Researcher: The surface this nanobody covers is a patch of helices and loops on a bacterial STAS/SEC14 domain-containing protein, with hydrophobic side chains lying beside charged ones. Numbering runs sequentially along each chain, with no antibody scheme.

The target: MLTTITNLPDNIVGVSATGKVTAQDYERVLIPLIEEKLKRHKKLSCLYQLGPDFEGFEPAALWNDASIGMRHPFSWTRIACVTDVDWIFNTTKAFGFLSAGHMRVFRNAELEAATKWIIEAD

The starting binder: QLQLVESGGGLVQAGGSLRLSCTASGFQLIMGWFRQGPGKEREFVASIISFADVTYYADSVKGRFTISRDNAKNTLYLQMNSLKSEDTAVYYCATPRYYGPNIRKISNYDYWGKGTRVTVSS

Predicted complex (target, then binder):
């Protein structure tokens, strides 16, 4: 399940994951949110939080995540992933290194730092 | 449907080496090796995330076993070096239906191969 994080600047897509994240969460929540904000902003930043109640991804959800990147390859200023799940943290950290620091991973204890870093991209 | 086929098991002397293979019928982001020794419960051996150099090992095999993957062939490998008699087991390839938080936990894996037998003689 994906829900929107409130009280963020309009150019920031903020979502929080609980339970299982499905392809429908992307189709109903994340993709429309991104596309609507791109009508108002040339570039977006993303804060993606995997909270303590996160239980996993449906494989089709990750395919929908990859398709967002393919459709909007140059629309992103900064992407922060917030998670305590080790394999997600380490995978995102490795991928963040290849992105020259445009994507970073944080622990949930560092949520405030992740949010500040995303906001600074303005 | 997903099929997983292990191969490469056999009889080997203690201190020897063996390489196991697991061919999957389709792309799998997360794959793992498990084993079941005589009279023991099935246990975690190693797991890998296909897109990153992110691997996990049971403490009992760390430094001796190497998990790897050929993404073009949908094939998972387990290189087993410095084999001990306690490594005698049926080795299973597995993958989860959902990509959950703990990729070392056997209950998170839903699809299993038939197994390949490894016998280490002292």

Modeller: All structures and changes in binding here are predicted, not measured. Each step is compared with the baseline, the best design up to that point.

Researcher: Binder Y99 pairs its backbone with that of target F57 and rests against P59, L62 and W87. Does Y to L at position 99 tend to improve or spoil binding?

Modeller: It is predicted to spoil it badly, so the baseline stays. No reliable pose emerges. In these surroundings, the smaller leucine may leave too much hydrophobic surface uncovered.

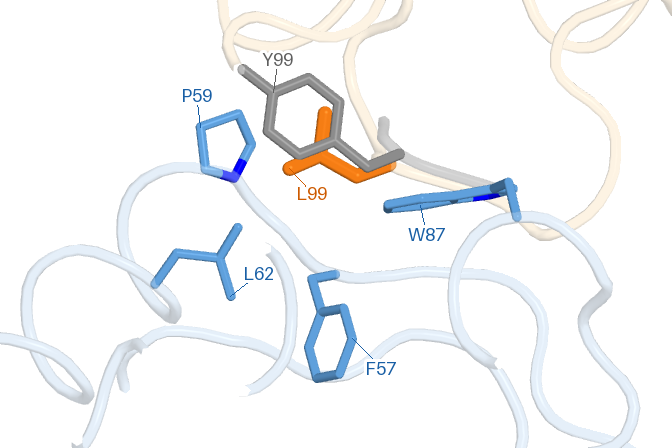
Y to L at position 99, with the old side chain gray, the new one orange, and target F57, P59, L62 and W87 blue. Dashes in these pictures mark polar contacts in a single prediction; some don't hold up in repeat predictions, and the text doesn't count them.

Researcher: Binder L29 only grazes target L62, and the backbone of G100 hydrogen-bonds to target W87. What affinity change is expected from L to F at position 29 with G to H at position 100?

Modeller: A large predicted decrease, and neither swap is kept. The binder's placement becomes uncertain. Histidine might crowd the backbone's approach to W87, but the effects cannot be separated here.

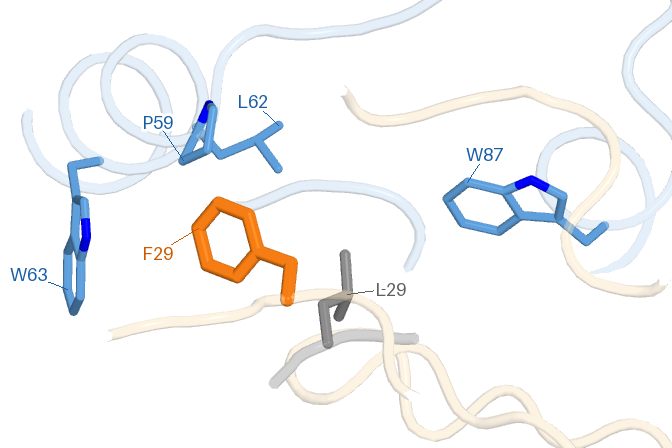
L to F at position 29, with target P59, L62, W63 and W87.

Researcher: Consider G to P at position 100, where the backbone bonds to target W87. Does it raise, lower or preserve binding?

Modeller: It raises predicted binding and becomes the baseline. The hydrogen bond survives, while binder Y99 gains packing against target F57, and binder P101 against target F54. Proline restricts the backbone, which may settle its neighbours onto the surface.

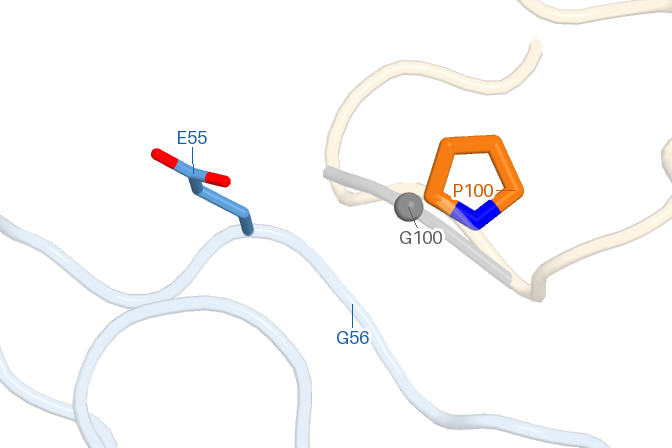
G to P at position 100, with target E55 and G56.

Researcher: Binder P101 now lies against target F54, E55 and V85. How would P to M at position 101 change the interaction?

Modeller: It would weaken it greatly in the prediction, so P101 stays. There is no dependable pose to inspect. A long, flexible methionine probably cannot reproduce the compact ring's fit or its hold on the loop.

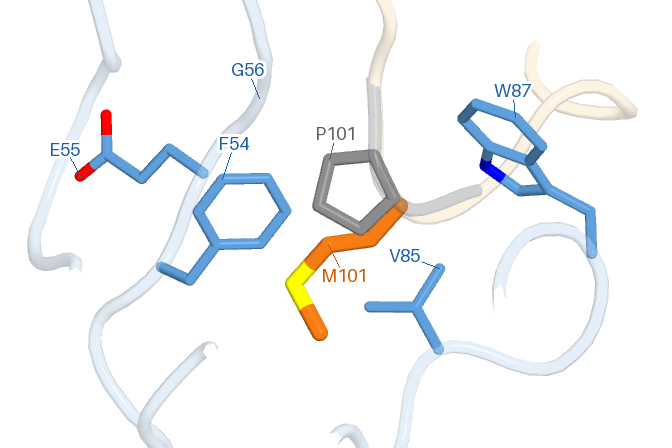
P to M at position 101, with target F54, E55, G56, V85 and W87.

Researcher: Binder Y98 touches target K20 and E58, and P100 has the backbone bond to target W87. With Y to I at position 98 and P to A at position 100, would binding get stronger?

Modeller: No, predicted binding stays about the same, and the baseline is unchanged. I98 meets target G56 and E58, and A100 keeps the bond, though binder Y99 loses its packing on F57. Together, these nonpolar replacements seem adequate.

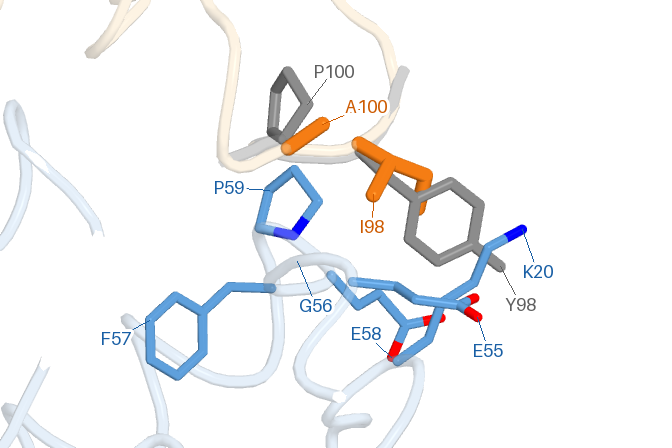
Y to I at position 98 and P to A at position 100, with target K20, G56, F57 and E58.

Researcher: Does Y to S at position 98, replacing the ring against target K20 and E58, tend to improve or spoil binding?

Modeller: It is expected to spoil it severely, so Y98 remains. No convincing complex forms. Since isoleucine is tolerated alongside A100, this position probably needs more bulk than serine offers against the carbon stems of the charged side chains.

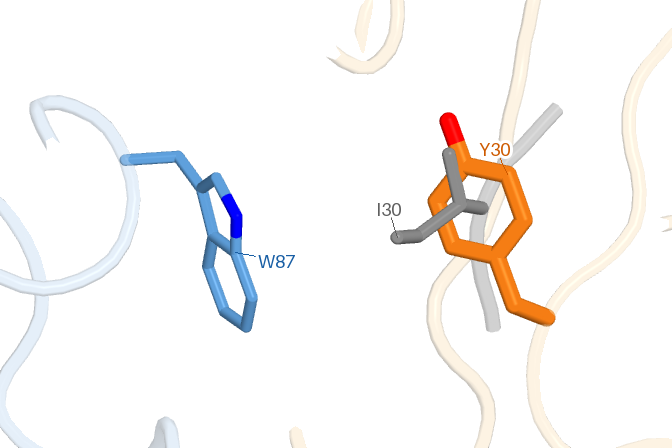
Y to S at position 98, with target K20, F57, E58 and P59.

Researcher: Binder I30 leans on target W87. What is the expected affinity change for I to Y at position 30?

Modeller: A steep predicted decrease, and I30 stays. The pose is unresolved, but tyrosine may be too large for the space beside the tryptophan.

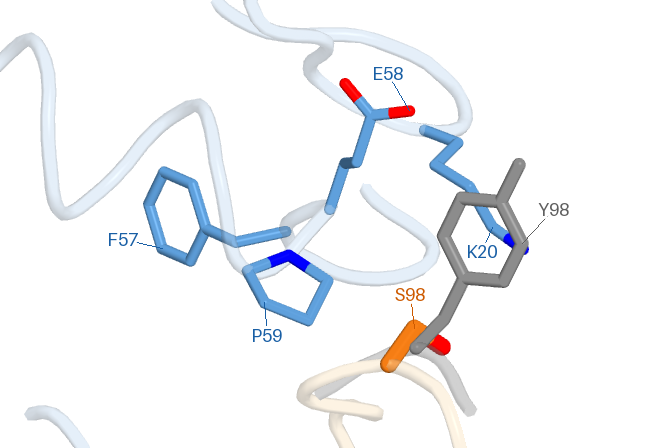
I to Y at position 30, with target W87.

Researcher: Consider Y to W at position 99, where tyrosine bonds to the backbone of target F57 and contacts F57, P59, L62 and W87. Does it raise, lower or preserve binding?

Modeller: It lowers modelled binding sharply and is dropped. No trustworthy pose results. The double ring may be too wide for this site.

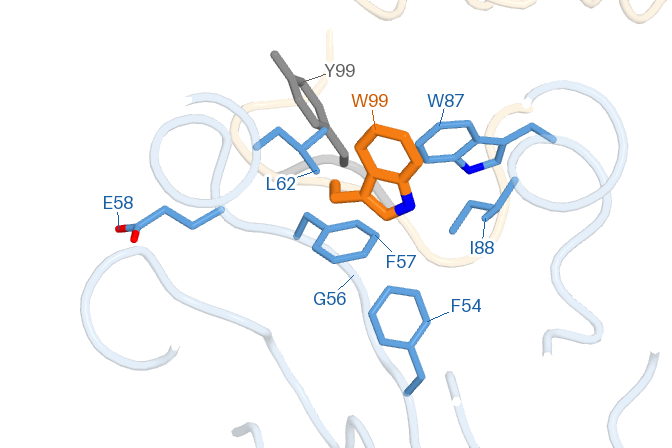
Y to W at position 99, laid onto the earlier design's pose, with target F54, F57, L62, W87 and I88.

Researcher: How would Y to R at position 99, replacing that same tyrosine, change the interaction?

Modeller: It would be expected to weaken it greatly, so the baseline holds. The binder finds no settled position, plausibly because burying a charge among hydrophobic residues is costly.

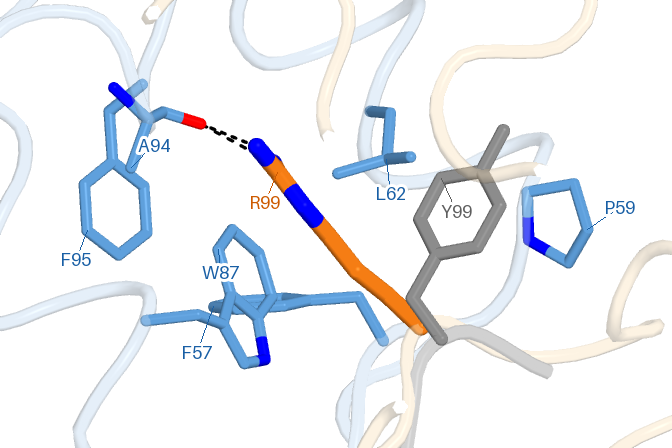
Y to R at position 99, with target F57, P59, L62, W87 and F95.

Researcher: Binder I49 also touches target W87. If the binder carried I to V at position 49, would binding get stronger?

Modeller: Yes, it is predicted to, and this becomes the baseline. V49 still touches W87, so the contacts do not explain the gain. A shorter side chain may simply fit more easily.

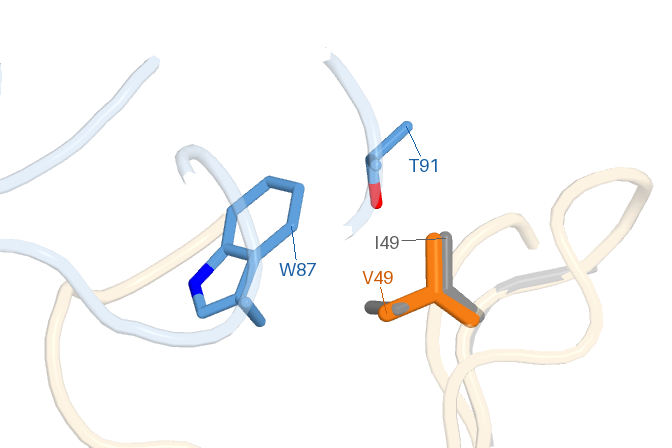
I to V at position 49, with target W87 and T91.

Researcher: Binder L29 now meets target W87, while Y99 retains its backbone bond and its contacts with target F57, P59, L62 and W87. Does L to F at position 29 with Y to L at position 99 tend to improve or spoil binding?

Modeller: It improves computed binding, and both swaps enter the baseline. F29 covers target P59, L62 and W63, binder F27 reaches W63 too, and L99 keeps the tyrosine's contacts. Both swaps appear in earlier, poorly rated variants, so a larger residue at 29 may complement a smaller one at 99. However, P100 and V49 are now present as well, and neither swap can take the credit alone.

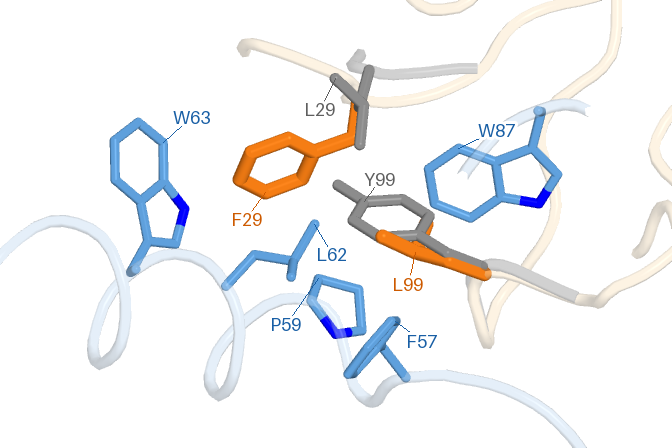
L to F at position 29 and Y to L at position 99, with target F57, P59, L62, W63 and W87.

Researcher: Binder I30 still sits against target W87. What is the expected affinity change for I to V at position 30?

Modeller: A predicted decrease, so I30 is kept. V30 has no lasting contact with the target. Binder F29, V54 and Y98 pick up target F95, W87 and F57 respectively, but binder F51 loses T91, and binder V54 and Y56 both lose N90. Valine seems too short to hold the original seating.

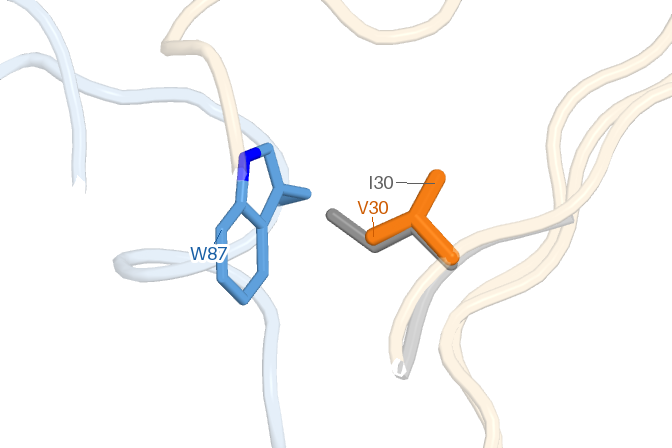
I to V at position 30, with target W87.

Researcher: Consider R to Y at position 104, where the baseline's arginine forms a salt bridge with target D86. Does it raise, lower or preserve binding?

Modeller: It lowers predicted binding greatly, and R104 stays. Y104 makes no stable target contact, probably because a neutral ring cannot replace the charge pairing.

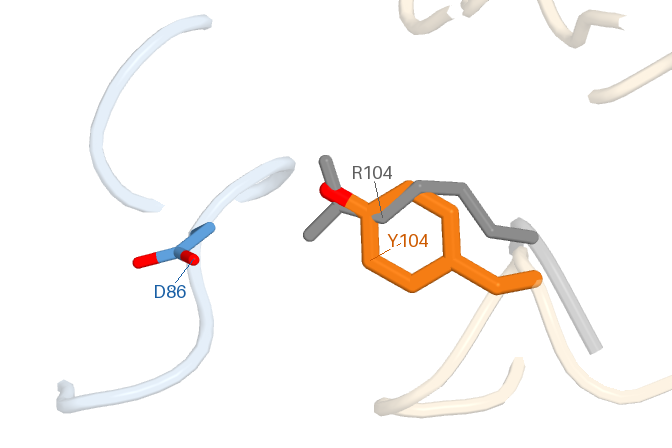
R to Y at position 104, with target D86.

Researcher: Binder L99 bonds to the backbone of target F57 and nestles among F57, P59, L62 and W87, while binder I103 touches W87. How would L to W at position 99 with I to F at position 103 change the interaction?

Modeller: It would weaken it severely in the prediction, and neither is kept. The pose is unreliable. Crowding around W87 is plausible, and tryptophan at 99 also fares badly in an earlier step, so F103 cannot be judged separately.

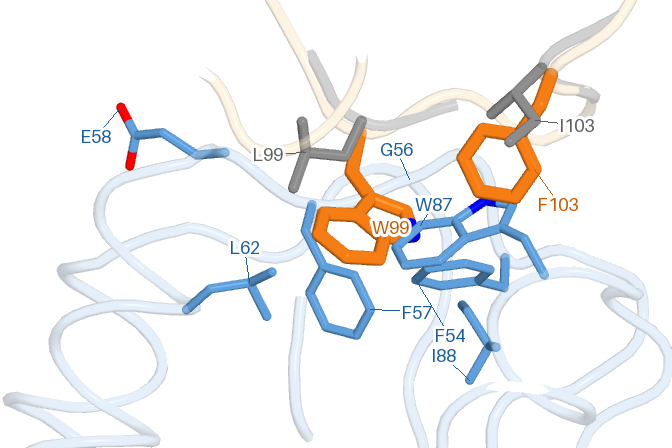
L to W at position 99 and I to F at position 103, laid onto the earlier design's pose, with target F54, F57, L62, W87 and I88.

Researcher: Binder Y56 lies against target D86 and W87, hydrogen-bonding to their backbone and to N90, and binder R104 pairs with D86. With Y to W at position 56 and R to N at position 104, would binding get stronger?

Modeller: No, it is predicted to weaken greatly, so the baseline stands. W56 retains only packing on W87 and N104 holds no steady contact, although binder V49 gains target T91. The lost salt bridge could suffice to explain this, leaving the cost of the lost hydrogen bonds unclear.

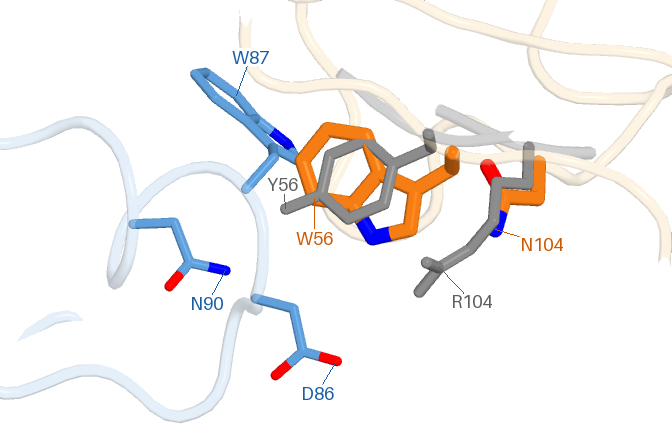
Y to W at position 56 and R to N at position 104, with target D86, W87 and N90.

Researcher: Which design comes out best overall?

Modeller: The one carrying F29, V49, L99 and P100. It is predicted to bind far better than the start, with a confidently modelled interface.

Its sequence: QLQLVESGGGLVQAGGSLRLSCTASGFQFIMGWFRQGPGKEREFVASIVSFADVTYYADSVKGRFTISRDNAKNTLYLQMNSLKSEDTAVYYCATPRYLPPNIRKISNYDYWGKGTRVTVSS

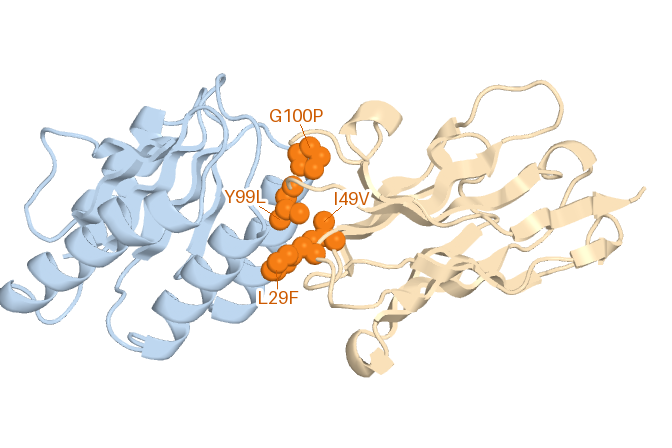
The whole final complex, with the target pale blue, the binder pale orange, and side chains that differ from the start as orange spheres.

Researcher: What does this target want from a binder?

Modeller: The predictions favor closely fitted aliphatic side chains around target W87: binder I30, V49, L99 and I103. They favor L99 in the company of F29, whose ring covers target P59, L62 and W63. In the binder's loop, they favor a sizeable residue at 98 and prolines at 100 and 101, with backbone bonds to target F57 and W87 intact. At the polar edge, they favor binder R104's positive charge against target D86, with binder Y56 hydrogen-bonding nearby.

They argue against tryptophan or arginine at 99, tyrosine or valine at 30, serine at 98, methionine at 101 and losing the charge at 104. They also suggest judging neighbours together, since a swap can fare differently as its surroundings change.